# Side-chain replacements in a nanobody designed against ZapA

The starting design was a 118-residue nanobody directed at the cell division protein ZapA from *Eikenella*. Residues are numbered sequentially along each chain, not by an antibody scheme.

Target sequence: MDSIDIFIDSYLDISFRAMTREGITDDDCDNLINSLSVVKGEYQDKDCIPKKLVNVFIDMLLYLWHCLEQQENIYNNIEQANKLKYLVNQLQYIASSMTAS

Starting design: EVQLVESGGGLVQPGGSLRLSCTASGMTSDFYLMGWYRQAPGNQRELAATIFSGGHTNYADSVKGRFTISRDKNTVYLQMNSLKPEDTAVYYCHLLALTSSGRLEDYWGQGTQVTVSS

The nanobody lay across a largely helical surface. Its CDR2 and nearby framework covered the target's Leu12, Phe16 and Met19, and framework Gln44 hydrogen-bonded to the target's Arg21. CDR1 and CDR3 gathered around the target's Leu62, Tyr63 and His66, with polar links from the binder's Tyr32, Arg103 and Asp106 to the target's Tyr11, Glu69 and His66, respectively.

All structures and changes in binding were predicted by computation, and none was confirmed by measurement. Every replacement was made in the binder, on the best design so far.

## His56 to Tyr

With His56 to Tyr in place, predicted binding was weaker than for the starting design. Both rings rested against the target's Leu12, so the contacts did not explain the loss. The larger tyrosine may have suited this CDR2 site less well, and histidine was kept.

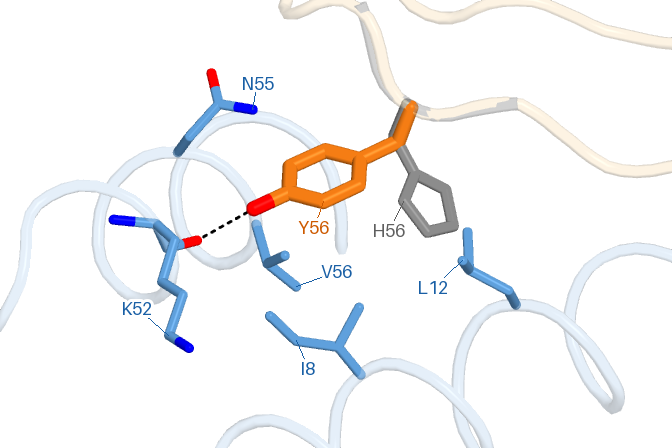
His56 to Tyr near the target's Leu12, with the old binder laid onto the new pose, the old side chain gray, the new one orange and target residues blue. In every panel, a dashed line is a polar contact in that particular model; a bond that most other predictions lack is treated as absent in the text.

## Leu96 to Phe and Leu98 to Ile

Replacing Leu96 with Phe and Leu98 with Ile greatly lowered the predicted affinity. In CDR3, Leu96 had packed against the target's Tyr63 and His66, while Leu98 grazed its Leu62. The variant could not be placed reliably. A rigid ring or a branch near the backbone might have disturbed the fit, but the two effects were inseparable.

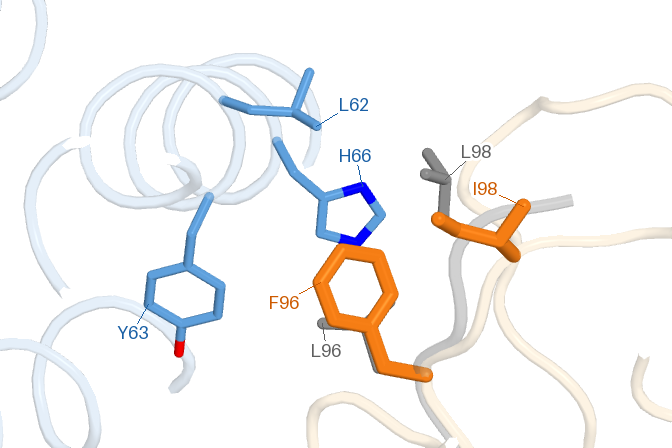
Leu96 to Phe and Leu98 to Ile, laid onto the earlier pose beside the target's Leu62, Tyr63 and His66.

## Leu98 to Met

Weaker binding was computed for Leu98 to Met. Like leucine, methionine only brushed the target's Leu62. The contacts offered no clear cause, although the more flexible chain evidently found no additional packing.

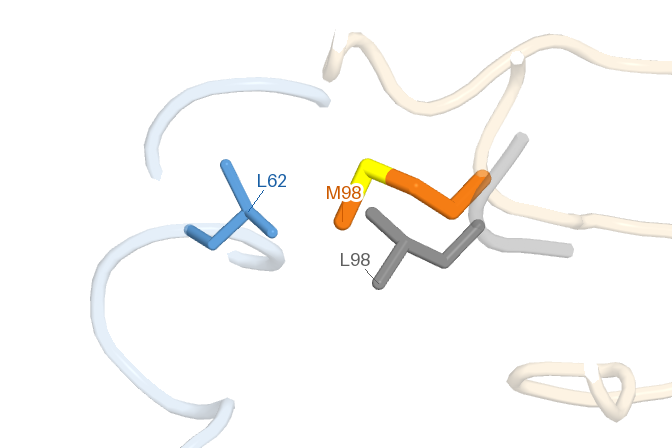
Leu98 to Met beside the target's Leu62.

## Leu98 to Pro and Leu104 to Pro

The prediction for Leu98 to Pro with Leu104 to Pro was much worse binding. Leu104 had lain against the target's Leu62 and Tyr63, with Leu98 at the margin of that patch, and no dependable pose remained. Proline restricts the backbone and lacks an amide hydrogen, so either replacement could have distorted CDR3.

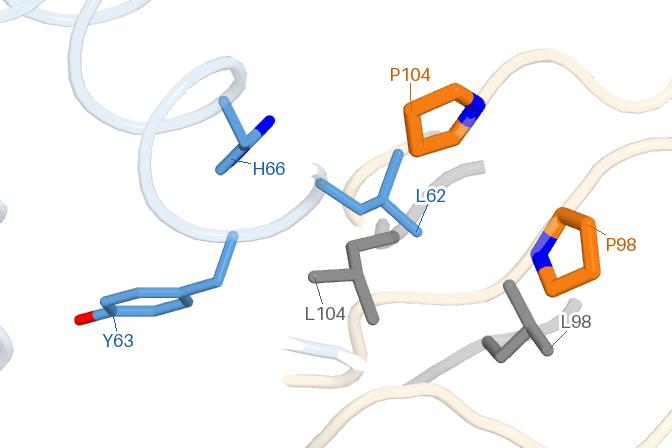
Leu98 to Pro and Leu104 to Pro near the target's Leu62, Tyr63 and His66.

## Arg103 to Lys

Arg103 to Lys seemed to leave predicted affinity about where it was. Lysine preserved the salt bridge to the target's Glu69, suggesting that either positive side chain could serve. The binder's Leu33 lost its packing on the target's Tyr63 at no evident cost. The starting design remained the best so far.

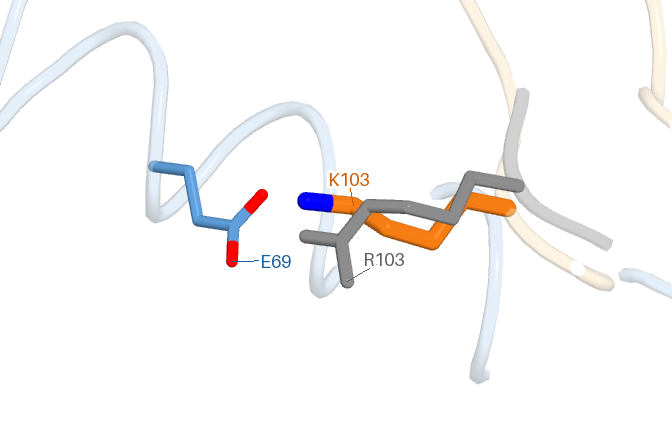
Arg103 to Lys beside the target's Glu69.

## Phe52 to Arg and Leu96 to Met

With Phe52 to Arg and Leu96 to Met in place, modelled binding was stronger. Arg52 retained the packing against the target's Leu12 and added a hydrogen bond to its Ser15, as a long chain with a polar tip can. Met96 kept the target's Tyr63 and His66 and also reached its Met19. Elsewhere, the binder's Leu104 gained contact with His66, while its Leu33 drew away from Tyr63. Either replacement might have contributed, and both were carried forward.

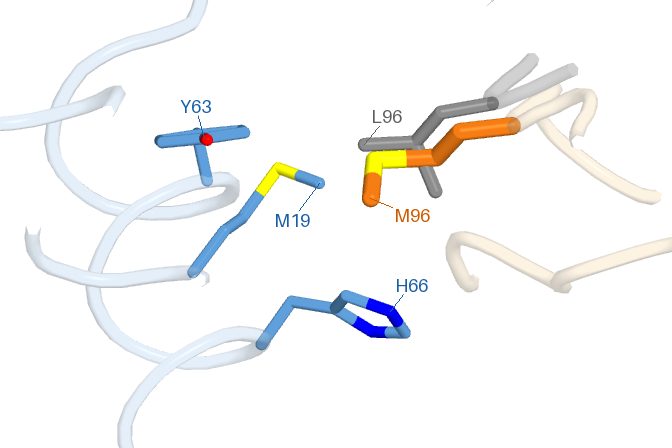
Leu96 to Met among the target's Met19, Tyr63 and His66.

## Ala97 to Leu

Ala97 to Leu raised the predicted affinity relative to the best design so far. Neither residue touched the target consistently, but the pose shifted. The larger side chain may have acted indirectly by altering how CDR3 sat, and it was retained.

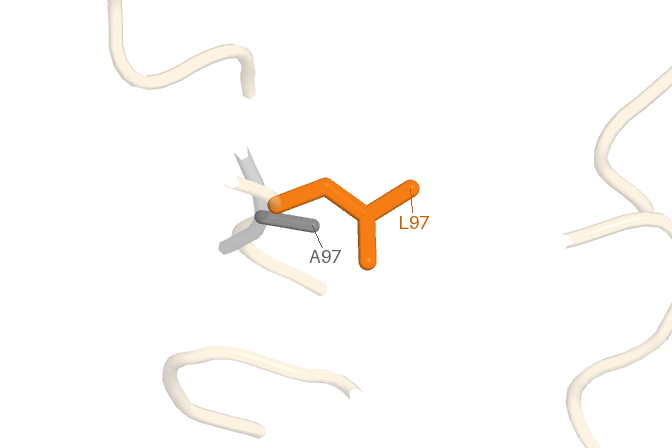
Ala97 to Leu, with no target residue close enough to be drawn.

## Tyr32 to Asn and Leu33 to Pro

Far weaker binding was computed for Tyr32 to Asn with Leu33 to Pro. By this stage Tyr32 hydrogen-bonded to the target's Asp59 and packed against its Tyr63, whereas Leu33 only skimmed the target's Met19 and Tyr63. The variant's placement was uncertain. Losing the aromatic ring or constraining the CDR1 backbone could each have been responsible.

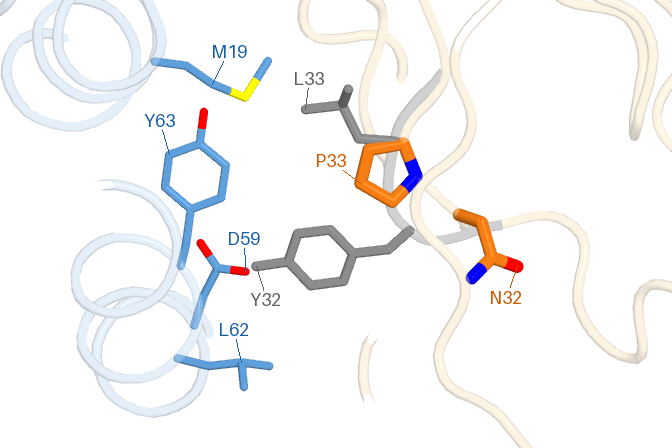
Tyr32 to Asn and Leu33 to Pro, laid onto the earlier pose near the target's Met19, Asp59, Leu62 and Tyr63.

## Ser53 to Tyr

For Ser53 to Tyr, the prediction was better binding. This CDR2 position made no persistent contact with the target before or after, although the binder's Leu47 gained packing against the target's Thr20. The benefit was presumably indirect, and Tyr53 joined the best design so far.

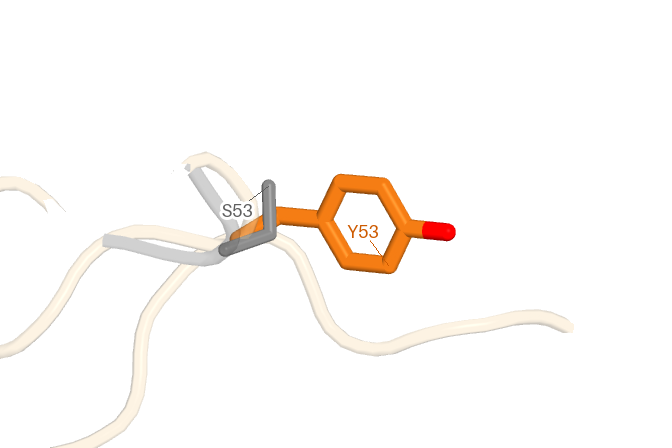
Ser53 to Tyr, with no target residue near enough to be shown.

## Asn58 to Met

Asn58 to Met appeared to leave modelled affinity essentially unchanged. Methionine kept the contact with the target's Phe16 and extended to its Asp13. A nonpolar chain may gain little beside a carboxylate, and asparagine was kept.

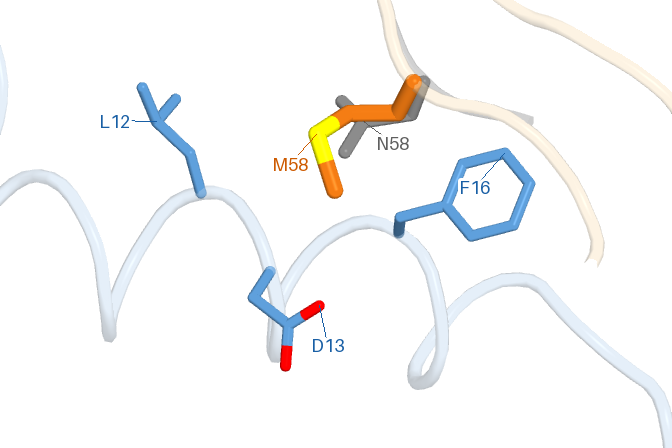
Asn58 to Met near the target's Leu12, Asp13 and Phe16.

## Leu104 to Ala

With Leu104 to Ala in place, predicted binding was far weaker. Leucine had packed against the target's Leu62 and His66, and its backbone had hydrogen-bonded to His66. Alanine retained only the His66 packing, and the salt bridge that now joined the binder's Arg52 to the target's Asp59 also disappeared. A methyl group was probably too small to fill this site and steady the interface.

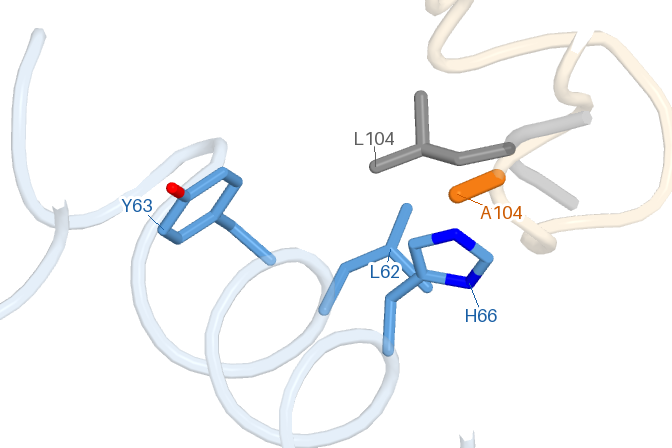
Leu104 to Ala beside the target's Leu62, Tyr63 and His66.

## Asp106 to Phe

Asp106 to Phe sharply lowered the predicted affinity. Aspartate had hydrogen-bonded to the target's His66, which a phenyl ring cannot do in the same way, and the variant had no trustworthy pose. This suggested a need for a small polar partner beside the histidine.

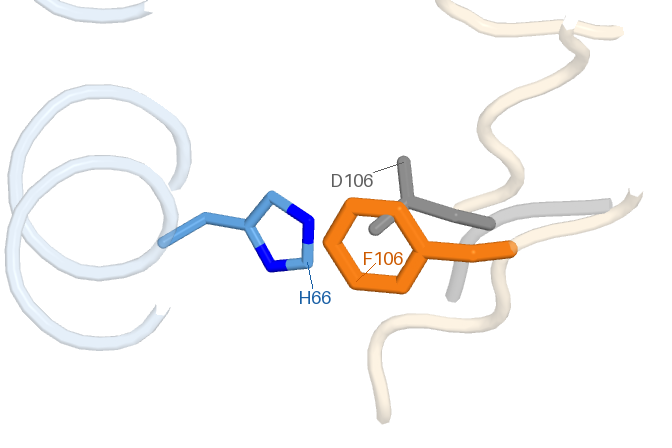
Asp106 to Phe, laid onto the earlier pose beside the target's His66.

## Leu104 to Tyr and Asp106 to Tyr

Much weaker binding was computed for Leu104 to Tyr with Asp106 to Tyr. Both original residues had engaged the target's His66, and Leu104 had also covered its Leu62. No reliable arrangement emerged. The large rings may have crowded this region despite their hydroxyl groups, though their separate effects were unknown.

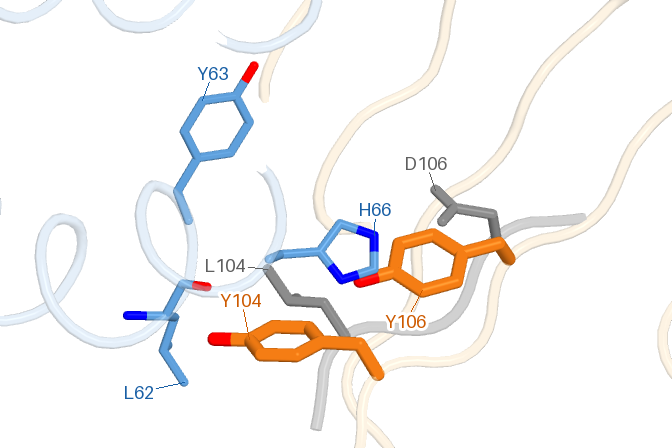
Leu104 to Tyr and Asp106 to Tyr, laid onto the earlier pose near the target's Leu62, Tyr63 and His66.

## Tyr32 to Phe and Leu98 to Phe

Tyr32 to Phe with Leu98 to Phe was expected to bind far worse. Tyr32 had hydrogen-bonded to the target's Asp59 and lain against its Asp59, Leu62 and Tyr63, while Leu98 now also packed on Leu62. The variant could not be positioned with confidence. The missing hydroxyl at position 32, the added bulk at 98, or both could have been the cause.

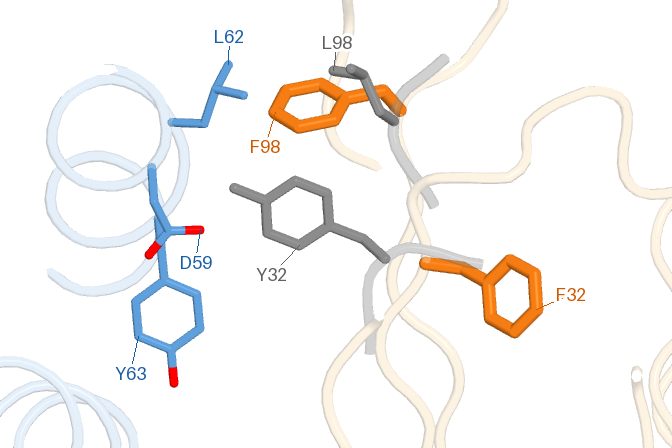
Tyr32 to Phe and Leu98 to Phe, laid onto the earlier pose near the target's Asp59, Leu62 and Tyr63.

## His56 to Arg

His56 to Arg appeared to leave predicted affinity much lower. Contact with the target's Leu12 persisted, so the size of the loss was unexplained. Together with the tyrosine result, it hinted that this position favored compact histidine over longer side chains.

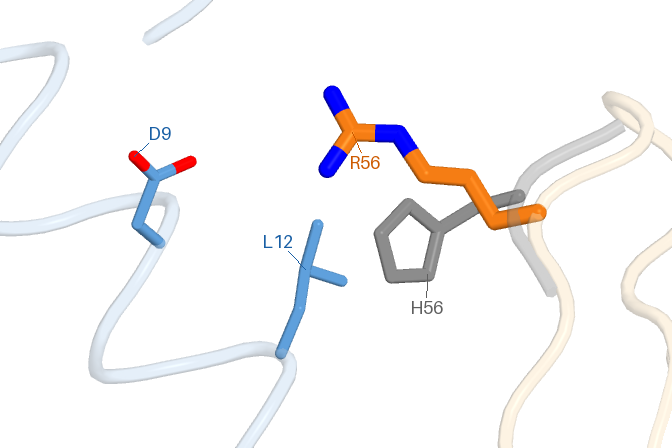
His56 to Arg near the target's Asp9 and Leu12.

## Asn58 to Leu and Asp106 to Leu

With Asn58 to Leu and Asp106 to Leu in place, modelled binding was much weaker. Asn58 had rested on the target's Phe16 and Asp106 had bonded to its His66, but the variant lacked a credible pose. Since position 58 had tolerated methionine and position 106 had not tolerated phenylalanine, losing the aspartate was the likelier, though unproven, cause.

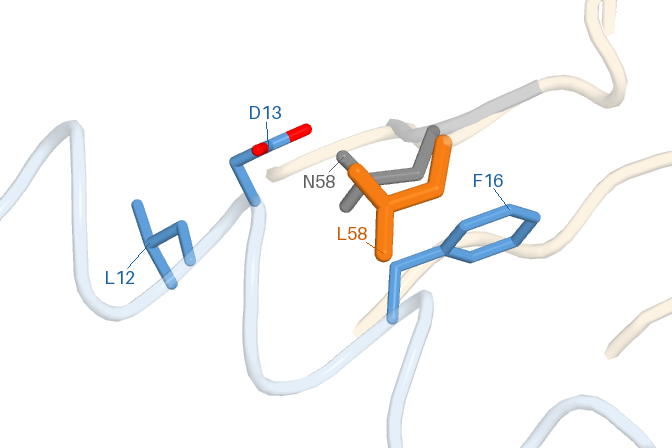
Asn58 to Leu, laid onto the earlier pose near the target's Leu12, Asp13 and Phe16.

## Arg52 to Phe

Returning Arg52 to Phe greatly lowered the predicted affinity. Arginine had packed against the target's Leu12, hydrogen-bonded to its Ser15 and formed a salt bridge with its Asp59. Phenylalanine merely grazed Ser15, and the binder's Leu98 lost its packing on the target's Leu62. This single reversal showed that arginine mattered in this background, probably because its reach and charge linked both stretches of the target.

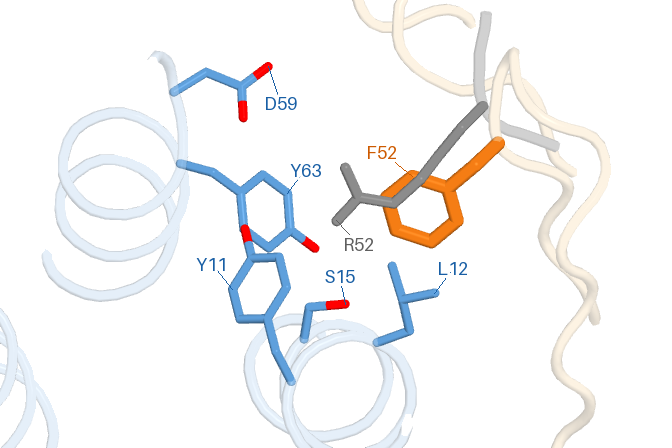
Arg52 to Phe among the target's Tyr11, Leu12, Ser15, Asp59 and Tyr63.

## Thr50 to Ile

Little change in binding was computed for Thr50 to Ile. Both β-branched residues packed against the target's Phe16. The binder's Arg52 exchanged its salt bridge with the target's Asp59 for a hydrogen bond to the backbone of the target's Leu12, perhaps an even trade. Threonine was kept.

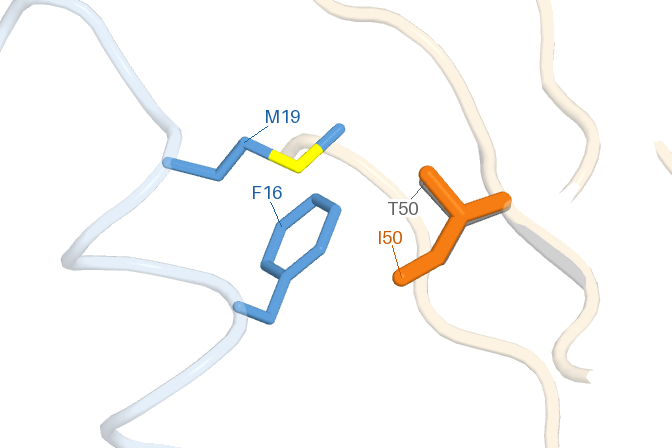
Thr50 to Ile near the target's Phe16 and Met19.

## The resulting design and what the target favored

The best design overall carried Phe52 to Arg, Ser53 to Tyr, Leu96 to Met and Ala97 to Leu. It was predicted to bind far better than the starting design, with a confidently modelled interface.

Final design: EVQLVESGGGLVQPGGSLRLSCTASGMTSDFYLMGWYRQAPGNQRELAATIRYGGHTNYADSVKGRFTISRDKNTVYLQMNSLKPEDTAVYYCHLMLLTSSGRLEDYWGQGTQVTVSS

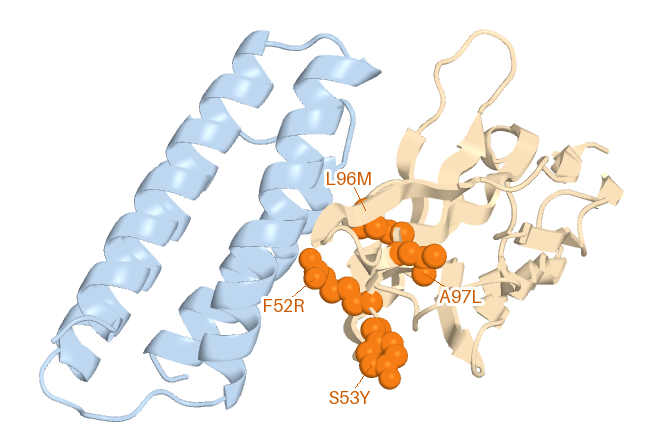
The whole final complex, with the target pale blue, the binder pale orange and side chains that differ from the start as orange spheres.

The predictions favored aliphatic packing around the target's Leu62, Tyr63 and His66, supported by well-placed polar groups. Leucine was preferred at binder positions 98 and 104, accompanied by Met96, whose own contribution was never isolated. The main polar positions were Arg52, facing the target's Ser15 and Asp59, and Asp106, facing its His66. Tyr32 offered both a ring and a hydroxyl near the target's Asp59, although it was only ever replaced in pairs.

Over the target's Leu12, histidine was favored at position 56. Positions 50 and 58 were more permissive against the target's Phe16, and either arginine or lysine served at 103 opposite its Glu69. Framework Gln44 and Leu47 also contacted the target but were untested. Leu97 and Tyr53 improved predicted binding without steady contact.

The predictions argued against shrinking Leu104, replacing Arg52 or Asp106 with a nonpolar ring, and lengthening the side chain at 56. Paired replacements that put prolines or additional aromatic rings at the CDR1 and CDR3 contact positions were also consistently disfavored.